# Fitting a helical minibinder to a PEGA domain-containing protein

The site on this PEGA domain-containing protein, from an unclassified Enterobacter, poses a problem of mixed chemistry. Its largely helical surface sets tyrosines, alanines and methionine among charged and amide side chains, and a 70-residue binder has to accommodate them together. Every structure and binding outcome here is computed, with nothing measured.

Target sequence: MKKLSYNPPSINNNMNRLRQNLMHRLIKLTCAVNIMLITGCASSGYLVQYDSTPQSAMVICNGTQQGYTPLNLYYPKTVIDGSGDLYTQACQAVWASGASENYSQHIDTTRFPDGIKITAQRPDTDGYATDASADYQKKMNDEQIRQQNLQNFNQSMRAMQPKQTYCNQIGTQVFCNTY

Starting binder: SEEALRELEEMRQRVQAMQQREKQEVIQAASDPSVSHEAVKEAIDHAVAMVAIGKQMLDAIENLEDELRA

This is the structural model for those sequences.
């Protein structure tokens, strides 16, 4: 079967010019957050990231809802046996359509000592368009949050650095015009 | 000026129309059994990027409108 070529419609040239200006500003600001890497979350266990295709499936473990994919769960390292084998709780991914897929419970932590990502593939059953729409909506929301965080960081950097201002000092008070 | 604001409104409508076309193309691809799930995933990723670019353009248009009215 010939693969369909999917060519989305292009936006007009005026939008491209505005987009490039905005994207340059965002790129310049992404390099500023380097010190948060050591936040002190030291007591986490063994990481298992439960993911799915499509994303935004509910992870249900032993009948209890844990959250939507991608989802990080931590297992105490004390339950890893002497051979490095971890047997997790019984989890499944459940999509909005009702489709479901079980996760494998066995993890060889010697191959993945820092954690693992396991991805449930949706079975080929009805409702794919519904579940693909949920994935799309999640990815749109994540992108909007990412853009808001970049804008908030930029504003915080301006607020934390006094805006480069022309300042006059009168007595013990400083009067500044912000530019 | 009144003409500049009209041009910005026309540009806003074109950006919004582009965003709607991108959303509709995902729905159509996901509902079409001849389109592979890999192609649907690529269409989703493309649409997310294009709608996000559109939002940045709409924000810029809004800022320009505010400056013209000030």
């Amino acid at each position: 079967m010939k693969k369909l070529s999917y060519n989305p419609p292009s936006i007009n040239n005026n939008m491209n010019r505005l987009r490039q200006n905005l994207m340059h500003r965002l790129i310049k600001l992404t390099c500023a957050v380097n010190i948060m890497l050591i936040t002190g979350c030291a007591s986490s266990g063994y990481l298992v990231q439960y993911d799915s295709t499509p994303q935004s499936a509910m992870v249900i473990c032993n009948g209890t809802q844990q959250g939507y994919t991608p989802l990080n769960l931590y297992y105490p390292k004390t339950v890893i046996d002497g051979s490095g084998d971890l047997y997790t709780q019984a989890c499944q991914a459940v999509w909005a359509s009702g489709a479901s897929e079980n996760y494998s419970q066995h993890i060889d932590t010697t191959r993945f000592p820092d954690g693992i990502k396991i991805t449930a593939q949706r079975p080929d059953t009805d409702g794919y368009a519904t579940d693909a729409s949920a994935d799309y909506q999640k990815k749109m929301n994540d992108e909007q949050i990412r853009q808001q965080n970049l804008q908030n960081f930029n504003q915080s950097m301006r607020a934390m650095q006094p805006k480069q201002t022309y300042c006059n000092q009168i007595g013990t008070q400083v009067f500044c015009n912000t530019y | 000026s009144e003409e500049a604001l009209r041009e910005l409104e026309e540009m806003r409508q074109r950006v919004q129309a582009m965003q709607q076309r991108e959303k509709q193309e995902v729905i159509q691809a996901a509902s079409d059994p001849s389109v592979s799930h890999e192609a649907v995933k690529e269409a989703i990723d493309h649409a997310v990027a294009m709608v996000a670019i559109g939002k940045q353009m709409l924000d810029a248009i809004e800022n320009l409108e505010d400056e013209l009215r000030a």

Each mutant is made from the parent sequence, meaning the best design so far, and compared with it. Residues belong to the binder unless marked as the target's.

## Val48→Trp

Honestly, the Val48→Trp mutant looks like a large step backward in predicted binding. Val48, on helix 2, nestles among target Tyr136, Lys139, Met140 and Glu143. With tryptophan the binder cannot be placed reliably, perhaps because the indole is too bulky. Valine stays.

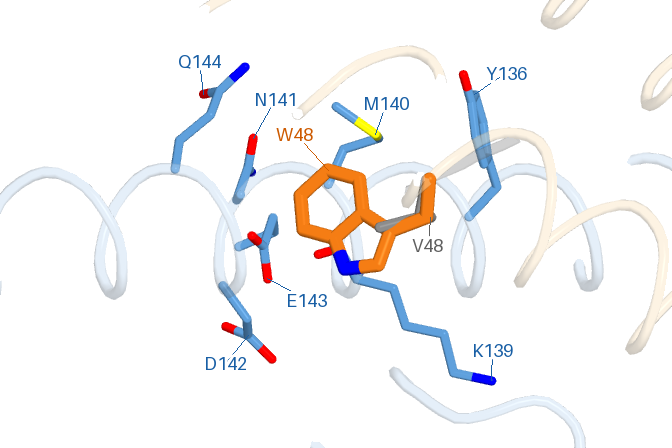
Val48→Trp overlaid on the parent pose near target Tyr136, Lys139, Met140 and Glu143, with the old side chain gray, the new orange and target residues blue. Here and below, any dashes link polar atoms that lie close in one sampled model; the text follows the consensus of the predictions, so the two can differ.

## Ala43→Gln/Asp45→Ala

When Ala43→Gln/Asp45→Ala is applied, predicted binding persists about unchanged. Position 43 on helix 2 has no lasting contact either way. Ala45 gives up the salt bridge to target Lys139, and Ile44 leaves target Ala132 as the pose shifts. The bridge seems dispensable here, though the parent sequence is retained.

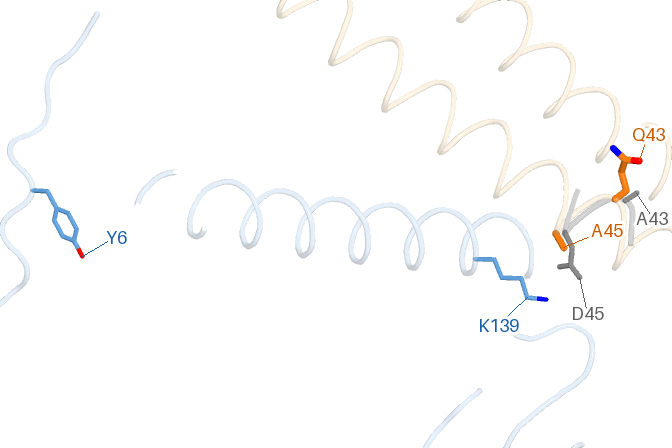
Ala43→Gln/Asp45→Ala with target Tyr6 and Lys139.

## Val51→Ile/Lys55→Tyr

Against the parent sequence, Val51→Ile/Lys55→Tyr is predicted to make a poorer binder. On helix 2, Val51 rests against target Met140 and Lys55 grazes target Gln147. The mutant has no dependable pose and is dropped. Added bulk at either position could be responsible.

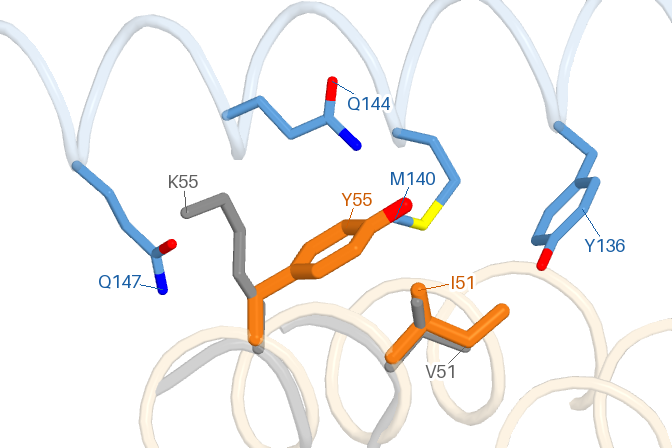
Val51→Ile/Lys55→Tyr overlaid on the parent pose near target Met140 and Gln147.

## Met11→Phe/Glu25→Met

In summary, Met11→Phe/Glu25→Met moves predicted binding in no clear direction. On helix 1, position 11 stays unengaged, while Met25 loses glutamate's packing and backbone hydrogen bond with target Tyr6 in a shifted pose. That contact appears expendable. Neither substitution is kept.

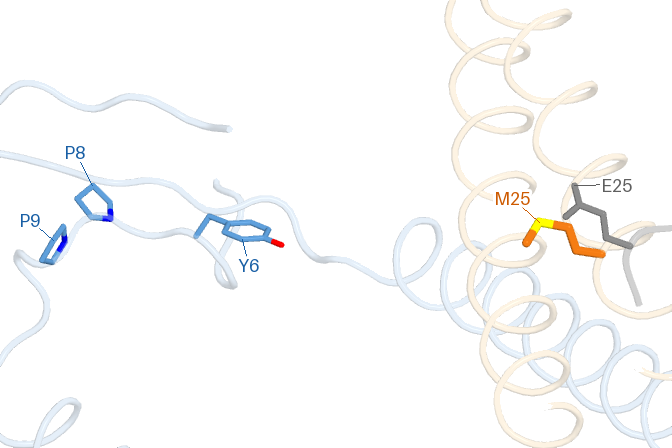
Glu25→Met with target Tyr6, Pro8 and Pro9.

## Lys41→Asp/Asp59→Leu

With Lys41→Asp/Asp59→Leu, the binder is expected to bind more tightly. On helix 2, Lys41 only brushes target Lys139, whereas Asp41 forms a salt bridge with it in a shifted pose, despite lying near the like-charged target Asp135. Position 59 skims target Gln151 before and after. Charge reversal is a plausible cause, but neither substitution is tested alone. Both are carried forward.

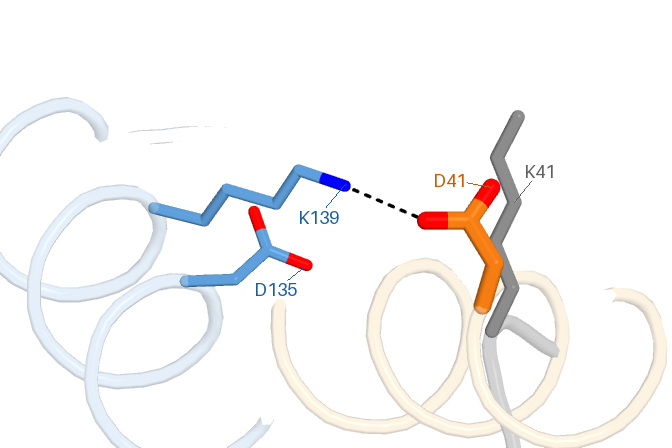
Lys41→Asp with target Asp135 and Lys139.

## Ala30→Ile

The binder receives Ala30→Ile, and the predicted outcome is a large improvement. Ala30, on helix 1, hardly reaches target Tyr128, Ala129 and Ala132, but isoleucine settles against both alanines. Their small methyl groups probably leave room for a larger hydrophobic partner to bury surface. The pose also shifts, bringing Lys55 against target Gln147. Ile30 joins the parent sequence.

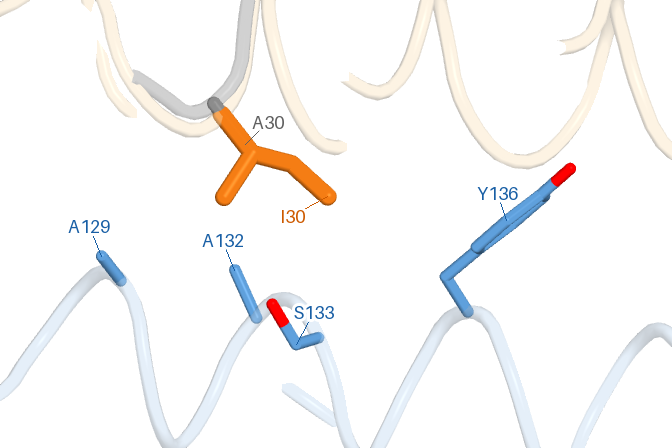
Ala30→Ile, with the old binder overlaid on the new pose, near target Ala129 and Ala132.

## Glu10→Asp/Lys55→Met

The Glu10→Asp/Lys55→Met mutant looks like a wash in the predictions. Position 10 on helix 1 has no stable partner either way. Met55 keeps lysine's contact with target Gln147 and adds target Gln144, but the pose moves and Ala52 loses its backbone hydrogen bond to target Gln147. Gain and loss may cancel, and the pair is set aside.

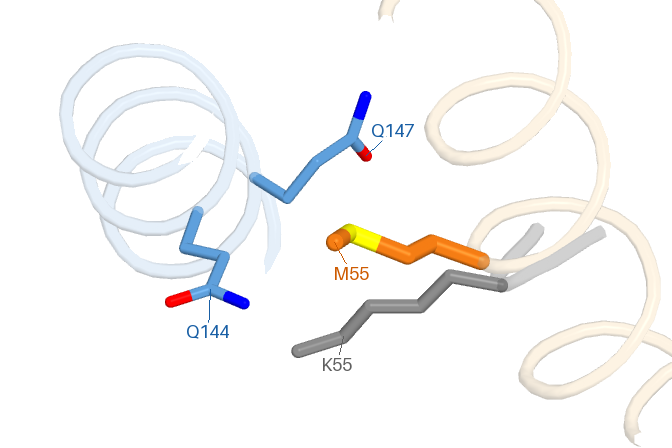
Lys55→Met with target Gln144 and Gln147.

## Lys23→Leu

When Lys23→Leu is applied, binding is predicted to weaken sharply. Lys23, on helix 1, lightly touches target Tyr136 and Met140, while leucine lies against that tyrosine in an altered pose. These contacts do not explain so large a loss. Lysine stays.

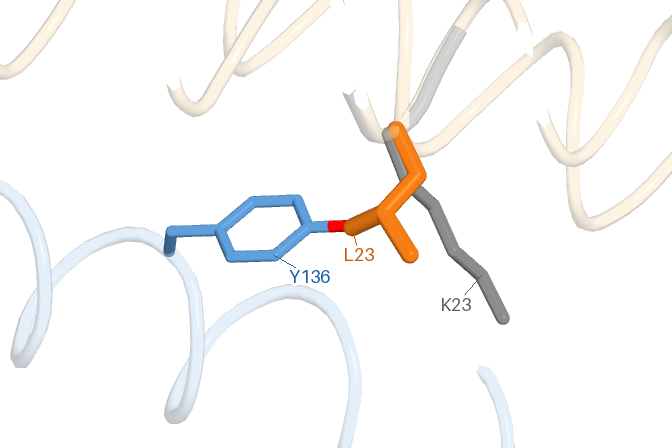
Lys23→Leu, with the old binder overlaid on the new pose, beside target Tyr136.

## Lys23→Gln/Ile53→Val

Against the parent sequence, Lys23→Gln/Ile53→Val is predicted to leave binding much the same. Although the pose moves, Gln23 preserves the glancing contact with target Tyr136 and Met140, and position 53 on helix 2 is unengaged before and after. Given the leucine result, position 23 may need polarity more than charge. Neither substitution is adopted.

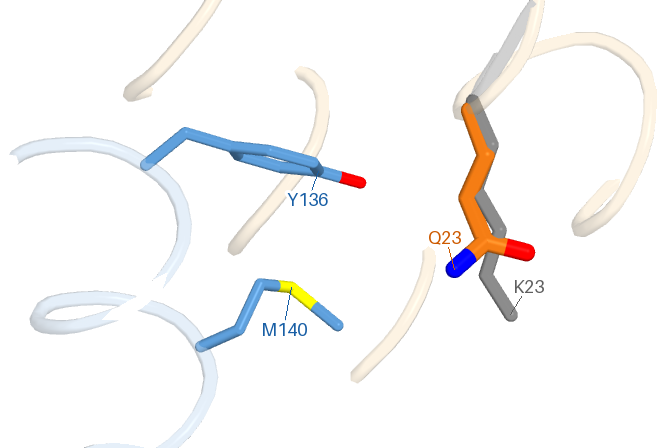
Lys23→Gln with target Tyr136 and Met140.

## Ile53→His

In short, Ile53→His sends predicted binding neither up nor down. Ile53 meets target Arg19 in the starting design, but has no persistent contact in the current parent, and neither does histidine. Lys55 slips off target Gln147 as the pose adjusts, at no evident cost. Isoleucine remains.

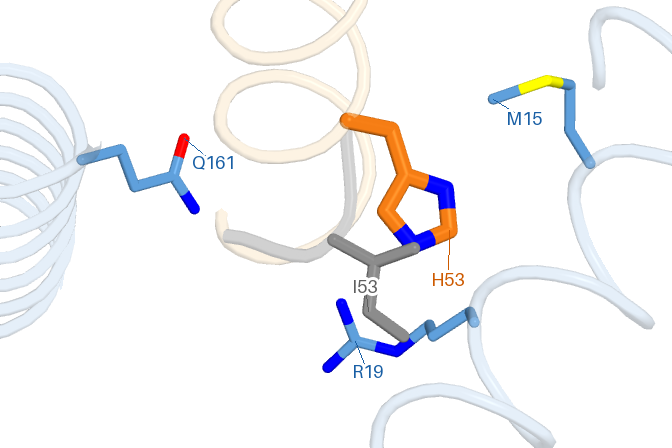
Ile53→His with target Met15, Arg19 and Gln161.

## Glu10→Gln/Ala60→Val

With Glu10→Gln/Ala60→Val, the binder is expected to bind about as tightly. The pose shifts, but neither position 10 on helix 1 nor position 60 on helix 2 engages the target before or after, which probably explains the tolerance. The parent sequence stands.

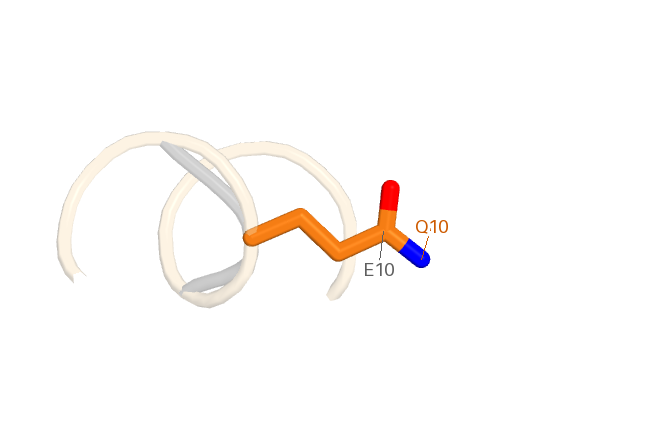
Glu10→Gln, with the old binder overlaid on the new pose and no target residue near enough to draw.

## Val40→Met

The substitution is Val40→Met, and the predicted outcome is a decline. Both side chains lean on target Tyr128 from helix 2, though the pose changes. Compact valine may fit against the ring better than long, flexible methionine, and it is retained.

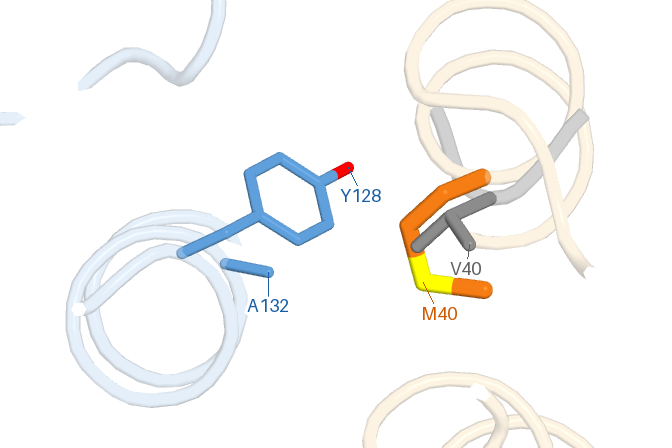
Val40→Met with target Tyr128 and Ala132.

## Val15→Ile

Honestly, Val15→Ile looks like a wash for predicted binding. Neither residue holds a target contact from this spot on helix 1. In the shifted pose Gln56 replaces Lys55 against target Gln147, apparently an even exchange. The mutant is not kept.

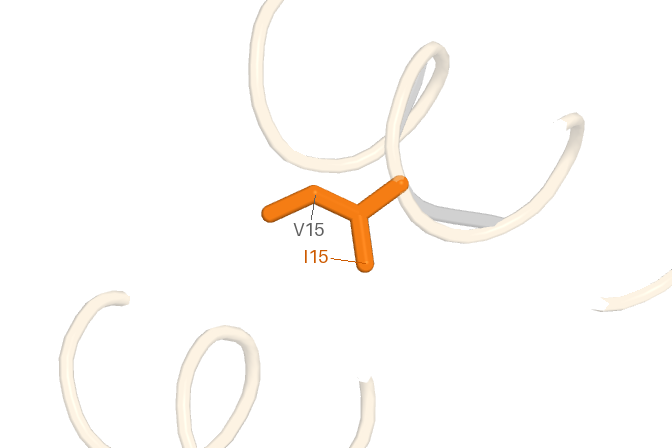
Val15→Ile, with the old binder overlaid on the new pose and no target residue within drawing range.

## Val48→Asp

When Val48→Asp is applied, modelled binding weakens greatly. Valine in this parent sits against target Lys139, Met140 and Glu143, while aspartate leaves the binder's placement uncertain. Burying a carboxylate near target Glu143 is probably costly. Taken with tryptophan, this suggests a need for a small, nonpolar side chain, and Val48 stays.

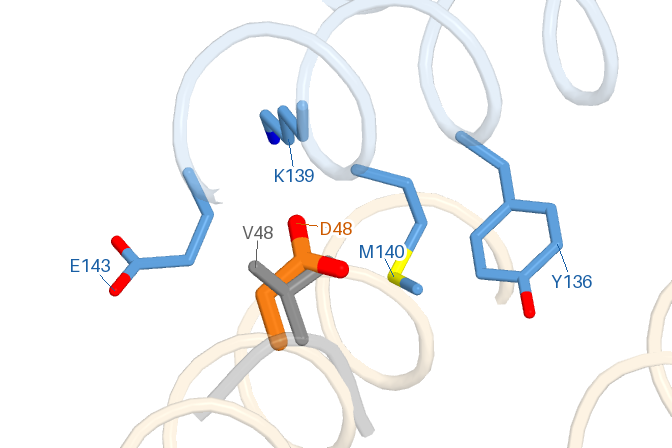
Val48→Asp overlaid on the parent pose near target Lys139, Met140 and Glu143.

## Val40→Tyr

Against the parent sequence, Val40→Tyr is predicted to make a far poorer binder. Valine's contact with target Tyr128 gives way to a complex with no reliable arrangement. The penalty grows from methionine to tyrosine, suggesting that space here is limited. The mutant is discarded.

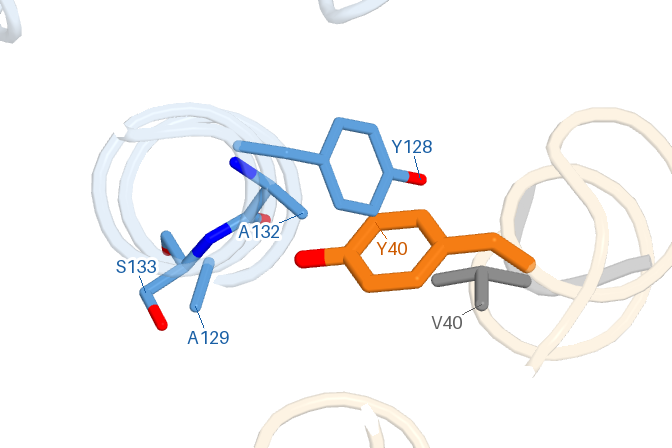
Val40→Tyr overlaid on the parent pose near target Tyr128, Ala129 and Ala132.

## Arg14→Met/Lys55→Arg

For Arg14→Met/Lys55→Arg, the direction of predicted binding is flat. Position 14 on helix 1 remains without a steady partner. Arg55 retains lysine's charge and its contact with target Gln147, and also reaches target Gln144. As with methionine, the extra reach brings no evident benefit, and the parent is unchanged.

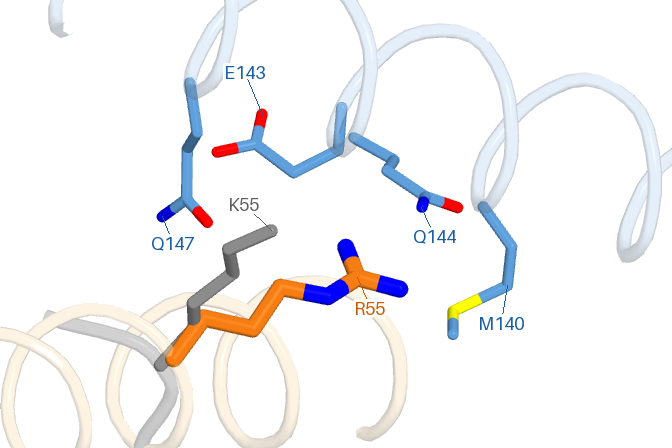
Lys55→Arg with target Gln144 and Gln147.

## Lys55→Asn

With Lys55→Asn, the binder is expected to bind more tightly. Asparagine stays against target Gln147 and adds a hydrogen bond to target Glu143. As the pose shifts, Val48 loses contact with target Glu143, and Ala52 loses its backbone hydrogen bond to target Gln147. The short amide may offer a hydrogen-bond geometry that the longer side chains do not, outweighing those losses. Asn55 is kept.

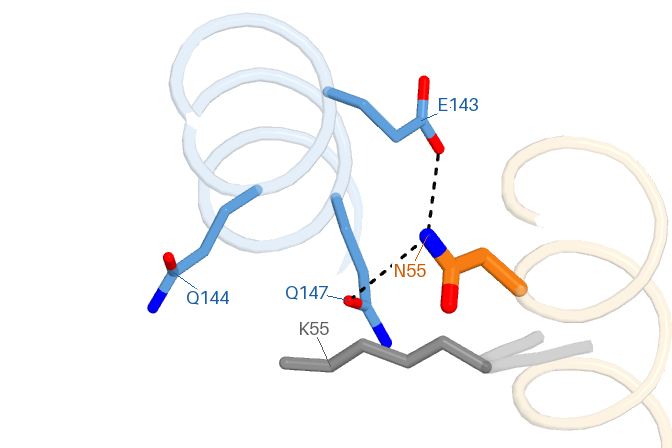
Lys55→Asn with target Glu143, Gln144 and Gln147.

## The final design

The best design carries Ala30→Ile/Lys41→Asp/Lys55→Asn/Asp59→Leu. It is predicted to bind far better than the start, with a confidently modelled interface.

Final binder: SEEALRELEEMRQRVQAMQQREKQEVIQAISDPSVSHEAVDEAIDHAVAMVAIGNQMLLAIENLEDELRA

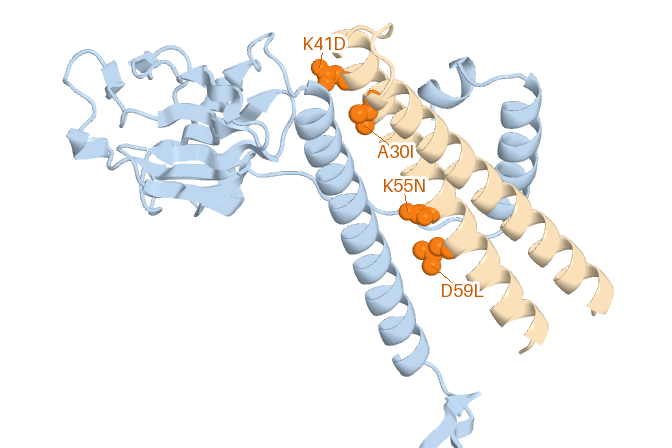
The final complex, with the target pale blue, the binder pale orange and side chains that differ from the start as orange spheres.

## What this target wants from a binder

The predictions favor a hydrophobic face with closely matched side-chain sizes. Ile30 covers target Ala129 and Ala132, while compact valines suit position 40, against target Tyr128, and position 48, against target Lys139 and Met140. Val26 and Ile44 extend this face over target Tyr136, and Val51 meets target Met140, though none of these three is varied alone.

Around that face, the predictions favor polar residues: lysine or glutamine at 23, asparagine at 55 for target Glu143, and aspartate at 41, assessed only together with Leu59. In the final pose Asp41 touches target Thr53 and hydrogen-bonds to target Tyr128, leaving the salt bridge with target Lys139 to Asp45. His37 also engages target Tyr128, and Asn63 and Asp66 pair with target Arg158, but their importance is untested.

Substitutions away from the interface appear to offer little. The predictions argue against extra bulk at 40, a large ring or negative charge at 48, leucine at 23, and the combination of Ile51 with Tyr55.